Editing a minibinder against a Blastocystis 2Fe-2S ferredoxin-type protein

The binder covers a largely acidic surface on its target, a 2Fe-2S ferredoxin-type domain-containing protein from Blastocystis. The patch takes in a glutamate-rich strand, the loop that follows it and a polar helix. Structures and effects on binding are all model predictions, with nothing measured at the bench.

Target sequence: MQAFCRLLPSAARRGACFANQVRRFGVEFTFKPAEGEEVEVECDAKENLLEVAQSNDVEIKSSCGGGGSCGECIVVFPKDIFDKLPKPGETETELLKKMNAAPTARLACQVKTCECFGGKVIEVPLVE

Starting binder, 86 residues: SLPLKHAYRMVARYLGDDELADQIAELMRRFDRKAAGPDGERLMKAVRREFGKFNRAFIKARKAGDLAEMRRLVIEFRARVRRLIQ

Structure prediction before any mutation:
């Protein structure tokens, strides 16, 4: 059955006739692990980045389970995204320094997705 | 749960199939009820694994414009998750 034949009234009856209200455009971006294939993901804005990665079978180390205390869930942003993110708190900043993380690194469990991620690549480095 | 919420939005956005979207929404409610119980951690790990495989295949099918494959992948994913909460 062709999708064009299916754009009709049934979608409209369920509120999808106002697609910009019901099907608000998601955020598409790519995780690039140090090893393995890049993983494209689609999510809503303001979702926990670690949870988005886990939901898409992207391995990000987190012995604290996303509590923000282990400093292992490191991801590296392009600078243009990094500069737009809310600044990390004191605990996150200290953990990133102790792990000798890249200049544009953040802890995934402390980052919420935003529309600025669209079309960008977020790196998942090796953590030891 | 986030994997089922994403599956629902993918169906609504790319397939426009109200019946299938409703089936995913119903599955999400059943899954979330089960995941609130003693098996929650196990179920969340399992659904994340199933969604990850589904998502990679779905994006590939979407880029190829293969609507039939996209629909097949959703139906298969739904069946696998239903089995998890049997």
């Amino acid at each position: 059955m062709q999708a064009f034949c299916r754009l009709l009234p049934s979608a409209a009856r369920r509120g999808a006739c106002f697609a910009n209200q019901v099907r608000r455009f998601g955020v598409e971006f790519t995780f690039k692990p140090a090893e393995g294939e890049e993983v494209e993901v689609e999510c809503d804005a303001k979702e926990n980045l670690l949870e988005v990665a886990q939901s898409n079978d992207v391995e990000i180390k987190s012995s604290c389970g996303g509590g923000g205390s282990c400093g292992e869930c490191i991801v590296v942003f392009p600078k243009d995204i990094f500069d737009k993110l809310p600044k990390p708190g004191e605990t996150e900043t200290e953990l990133l320094k102790k792990m000798n993380a890249a200049p544009t690194a953040r802890l995934a469990c402390q980052v919420k997705t935003c529309e600025c991620f669209g079309g960008k690549v977020i790196e998942v480095p090796l953590v030891e | 749960s986030l994997p089922l919420k994403h599956a629902y939005r993918m169906v609504a956005r790319y397939l426009g199939d109200d019946e299938l979207a409703d089936q995913i929404a119903e599955l999400m409610r059943r899954f979330d009820r089960k995941a609130a119980g003693p098996d929650g951690e196990r179920l969340m790990k399992a659904v994340r694994r199933e969604f990850g495989k589904f998502n990679r295949a779905f994006i590939k099918a979407r880029k190829a414009g293969d609507l039939a494959e996209m629909r097949r992948l959703v139906i298969e994913f739904r069946a696998r998750v239903r089995r998890l909460i049997q």

The binder's first helix meets target Glu42, Asp44 and Glu47, while its third runs past target Glu28, Glu40 and Gln54 to Asn56. Its second helix reaches target Ala11 and Arg14. Each trial makes an edit to the incumbent, the best binder so far, and is compared with it.

Trial 1. Under phenylalanine 51 to tryptophan, predicted affinity for the target goes down. The phenylalanine, on the binder's third helix, rests against target Asn56. The variant cannot be placed reliably, so its contacts are unknown, though the double ring may be too bulky for this spot. The starting design remains the incumbent.

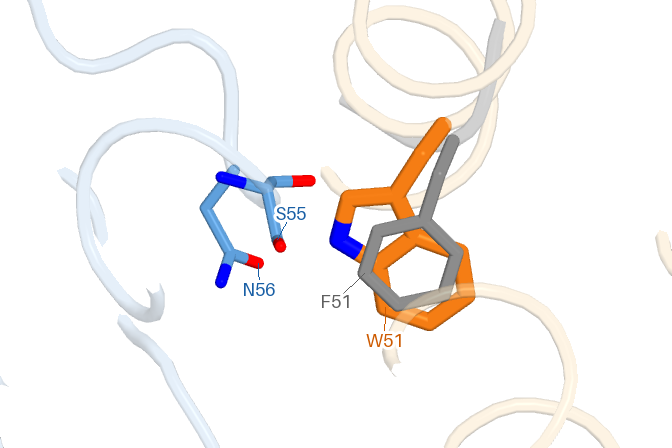
Phenylalanine 51 to tryptophan is laid onto the incumbent's pose, with the old side chain gray, the new one orange and target Ser55 and Asn56 blue. Dashes in these pictures mark polar contacts in a single prediction; the description keeps to bonds found in a majority of the models.

Trial 2. After arginine 48 to histidine, the modeled interface is plausibly as stable as before. At this third-helix position both side chains lie against target Gln54 and Ser55, and histidine adds a hydrogen bond to the Gln54 backbone. The extra bond brings no clear advantage, and the edit is not kept.

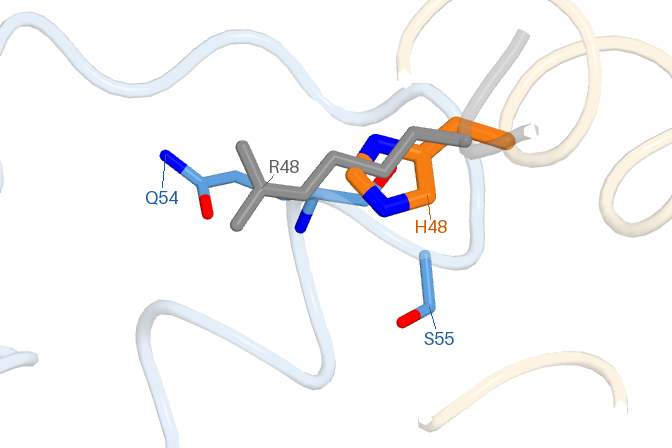
Arginine 48 to histidine is shown with target Gln54 and Ser55.

Trial 3. When aspartate 18 to threonine is modeled, the stability of the complex is essentially unaffected. The aspartate, on the second helix, touches target Ala11, whereas threonine finds no lasting partner. The binder shifts, losing the salt bridge from its Asp22 to target Arg14 and the hydrogen bond from its Asn55 to the target Glu40 backbone. These losses seem to cost little, but the incumbent stays.

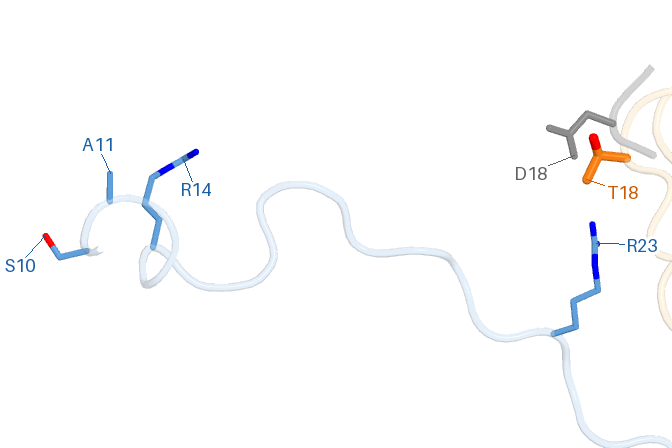
Aspartate 18 to threonine is shown with target Ser10, Ala11, Arg14 and Arg23.

Trial 4. Under aspartate 22 to glutamate, computed affinity holds steady. The longer side chain keeps its charge but gives up the salt bridge to target Arg14, and binder Asn55 again loses its backbone bond to target Glu40. With trial 3, this suggests that the second helix's contacts are peripheral. The edit is set aside.

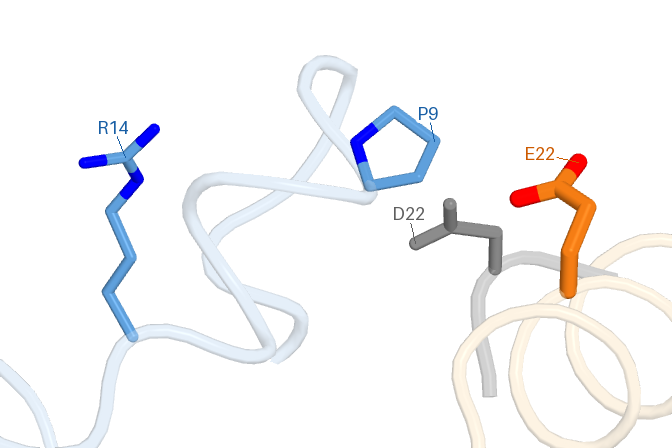
Aspartate 22 to glutamate appears beside target Pro9 and Arg14.

Trial 5. After arginine 56 to glutamate, the predicted interface is plausibly far less stable. This third-helix arginine only grazes target Val39, yet the variant has no dependable placement. A reasonable inference is that reversing the charge sets up repulsion from the acidic surface. Arginine stays.

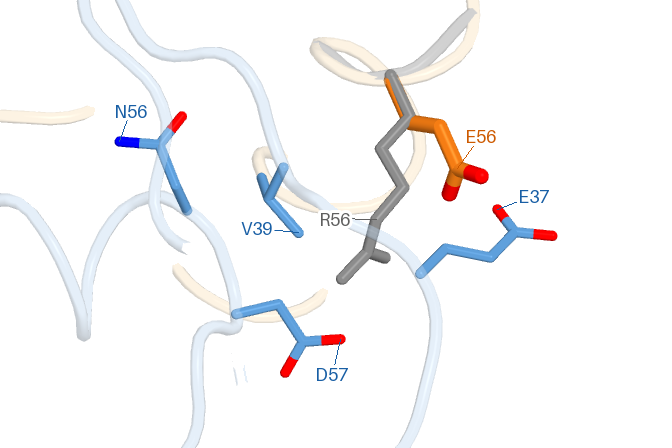
Arginine 56 to glutamate is laid onto the incumbent's pose near target Glu37, Val39, Asn56 and Asp57.

Trial 6. When arginine 56 to leucine is modeled, the complex is destabilized. Leucine could in principle suit the light contact with target Val39, but no trustworthy bound arrangement emerges, and the edit is dropped. Removing the charge hurts less than reversing it, which fits a longer-range attraction between this arginine and the target.

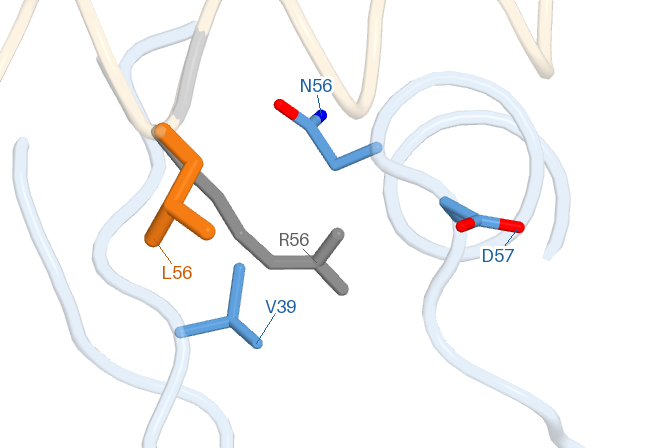
Arginine 56 to leucine is laid onto the incumbent's pose near target Val39, Asn56 and Asp57.

Trial 7. Under methionine 10 to arginine, predicted affinity goes up. The methionine, on the first helix, has no persistent contact with the target. Arginine lies along target Glu42, forming a salt bridge with its carboxylate and a hydrogen bond with its backbone. Binder Arg62 also gains a salt bridge to that glutamate. A long, positive side chain appears to reach an acid that methionine leaves unused. This variant becomes the incumbent.

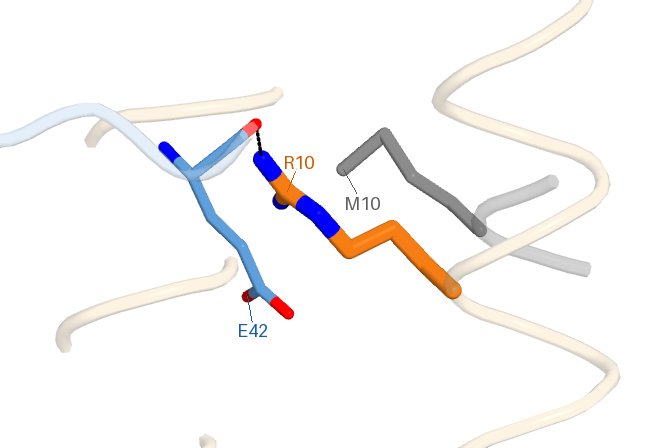
Methionine 10 to arginine is shown with target Glu42.

Trial 8. After arginine 48 to histidine, now made alongside binder Arg10, the modeled interface is plausibly more stable. As in trial 2, histidine preserves the contacts with target Gln54 and Ser55 and adds a hydrogen bond to the Gln54 backbone. Meanwhile, binder Arg10 loses its close packing against target Glu42. The contacts do not explain why the edit helps only now, but its value evidently depends on the surrounding design. His48 is carried forward with Arg10.

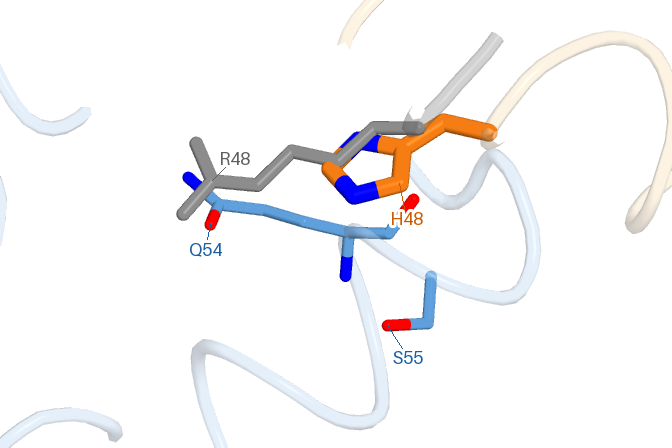
Arginine 48 to histidine appears beside target Gln54 and Ser55.

Trial 9. When arginine 9 to valine is modeled, the complex is destabilized. This first-helix arginine touches target Phe4 and forms a salt bridge with target Asp44, which the short, uncharged valine merely brushes. The binder shifts, and its Arg13 loses a salt bridge to target Glu42. Losing these charge pairs probably accounts for the decline, and the incumbent stands.

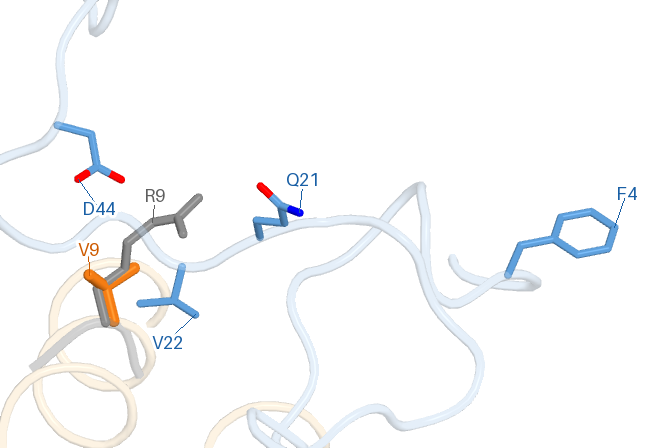
Arginine 9 to valine is shown with target Phe4, Gln21, Val22 and Asp44.

Trial 10. Under asparagine 55 to alanine, expected affinity goes down sharply. From the third helix, the asparagine hydrogen-bonds to both the backbone of target Glu40 and target Asn56, linking the target's strand and helix. Alanine's methyl group can make neither bond, and the variant's position is uncertain. Since trials 3 and 4 tolerate losing the backbone bond, the bond to Asn56, or having at least one of the pair, may be what matters. Asparagine is retained.

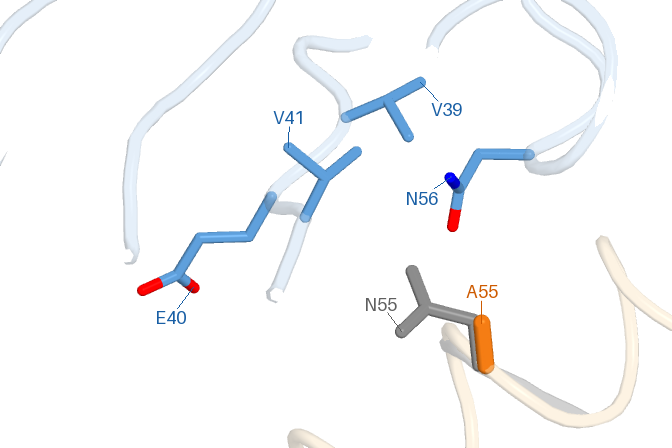
Asparagine 55 to alanine is laid onto the incumbent's pose near target Val39, Glu40, Val41 and Asn56.

Trial 11. After arginine 10 to isoleucine, the computed interface is plausibly much less stable. In the incumbent the arginine makes only glancing contact with target Glu42, but with isoleucine the binder has no convincing docked position. Both hydrophobic residues seen here, methionine and isoleucine, fare worse than arginine, so its charge may count even when direct contact is light. The edit is discarded.

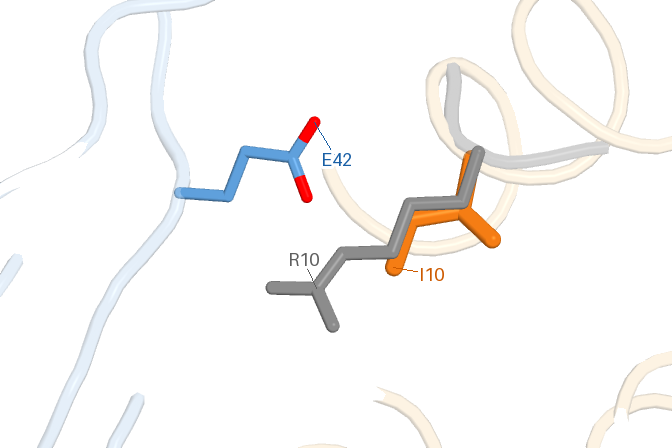
Arginine 10 to isoleucine is laid onto the incumbent's pose near target Glu42.

Trial 12. When arginine 13 to proline is modeled, the complex is strongly destabilized. The arginine sits against target Phe25 and pairs with target Glu42, while the variant cannot be placed with confidence. Proline removes the charge and, lacking a backbone amide hydrogen, may also distort the first helix. This trial cannot separate the two effects. The incumbent is unchanged.

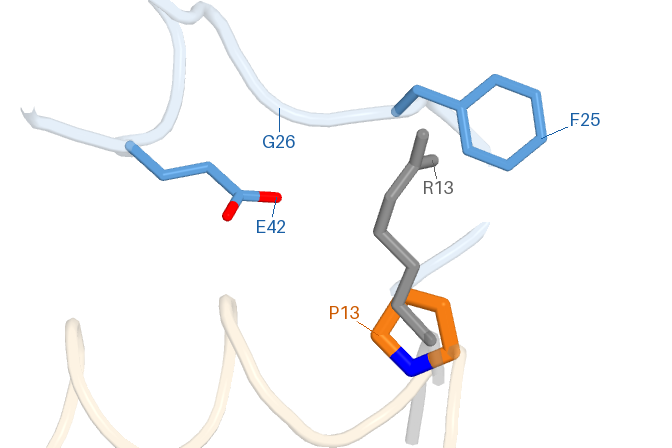
Arginine 13 to proline is laid onto the incumbent's pose near target Phe25, Gly26 and Glu42.

Trial 13. Under phenylalanine 51 to tyrosine, predicted affinity goes up. The ring still rests on target Asn56, and the new contacts appear on the first helix: binder His6 and Arg10 settle against target Phe25, and binder Arg13 hydrogen-bonds to that residue's backbone. Unlike tryptophan, tyrosine keeps the single ring, and its hydroxyl may suit the polar surroundings, although it shows no hydrogen bond to the target. How it brings about the distant gains is unclear. Tyr51 joins the incumbent.

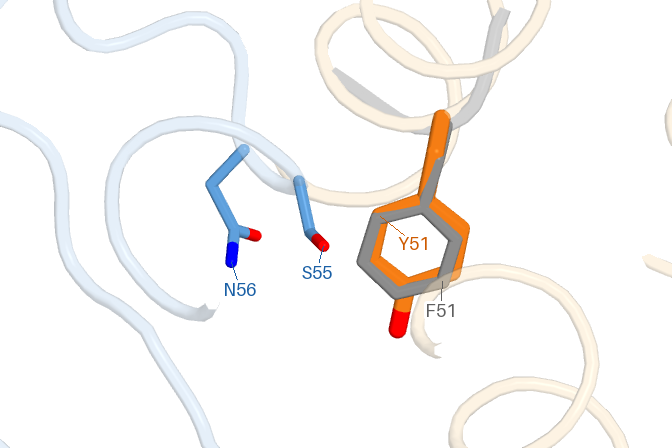
Phenylalanine 51 to tyrosine is shown with target Ser55 and Asn56.

Trial 14. After arginine 9 to isoleucine, the modeled interface is plausibly far less stable. The arginine now hydrogen-bonds to the target Val22 backbone and lies against target Phe25, as well as pairing with target Asp44. Isoleucine fits against target Cys43 and Asp44 without those polar bonds, and binder Arg13 loses its bond to the Phe25 backbone. As with valine, a hydrophobic side chain seems a poor substitute for reach and charge. Arginine stays.

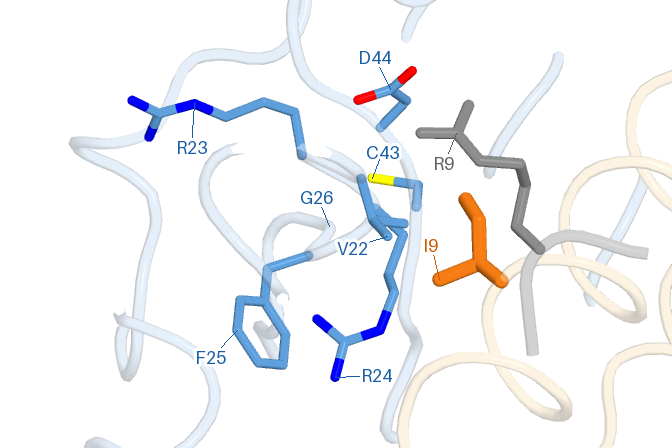
Arginine 9 to isoleucine is shown with target Val22 through Gly26, Cys43 and Asp44.

Trial 15. When arginine 62 to asparagine is modeled, the complex is greatly destabilized. This third-helix arginine forms a salt bridge with target Glu28. The variant yields no reliable geometry, but asparagine is neutral and probably too short to reach that acid. The edit is not kept.

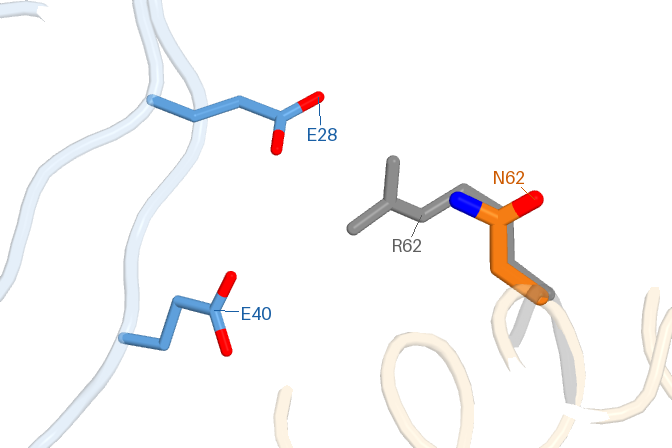
Arginine 62 to asparagine is laid onto the incumbent's pose near target Glu28 and Glu40.

Trial 16. Under lysine 63 to methionine, computed affinity falls steeply. The lysine, also on the third helix, forms a salt bridge with target Glu40, and with methionine the binder's placement is unresolved. The two side chains are similar in length, which points to the missing charge as the likely cause. Lysine is retained.

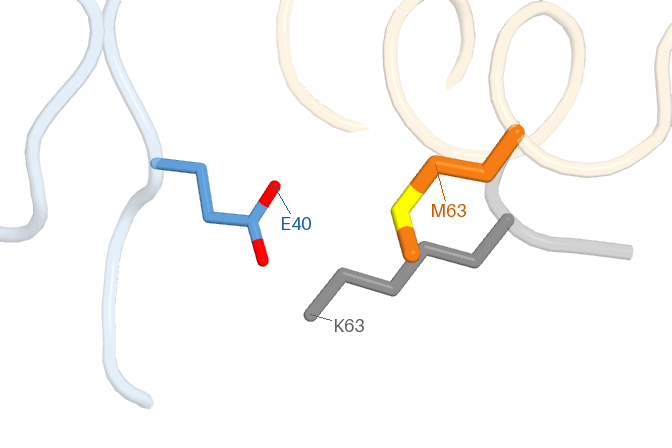
Lysine 63 to methionine is shown with target Glu40.

The best design is the incumbent from trial 13, carrying methionine 10 to arginine, arginine 48 to histidine and phenylalanine 51 to tyrosine. Its predicted binding is far better than that of the starting design, and its interface is modeled with confidence.

Final sequence: SLPLKHAYRRVARYLGDDELADQIAELMRRFDRKAAGPDGERLMKAVHREYGKFNRAFIKARKAGDLAEMRRLVIEFRARVRRLIQ

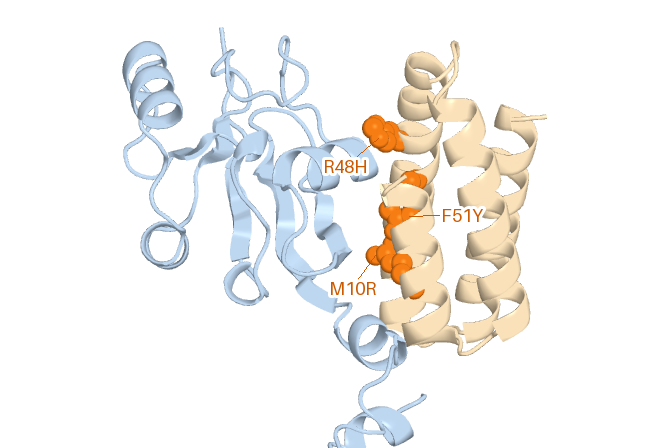
The whole final complex shows the target in pale blue and the binder in pale orange, with side chains that differ from the start as orange spheres.

The predictions favor a binder that meets this acidic surface with long, positive side chains. On the first helix, Arg9 pairs with target Asp44, and Arg10 and Arg13 with target Glu42, while all three lie against target Phe25. On the third, Arg62 and Lys63 pair with target Glu28 and Glu40 respectively, and Arg56 is favored despite little direct contact. Binder Leu2, Pro3, Lys5, His6, Tyr14 and Ile59 also line the interface but are untested.

Along the target's polar helix, the predictions favor a hydrogen-bonding amide at binder position 55, tyrosine at 51 and, with Arg10 present, histidine at 48. Second-helix positions 18 and 22 appear to matter little. The models disfavor tryptophan at 51, alanine at 55, proline at 13, an acid at 56, and neutral replacements for the positive side chains at 9, 10, 56, 62 and 63.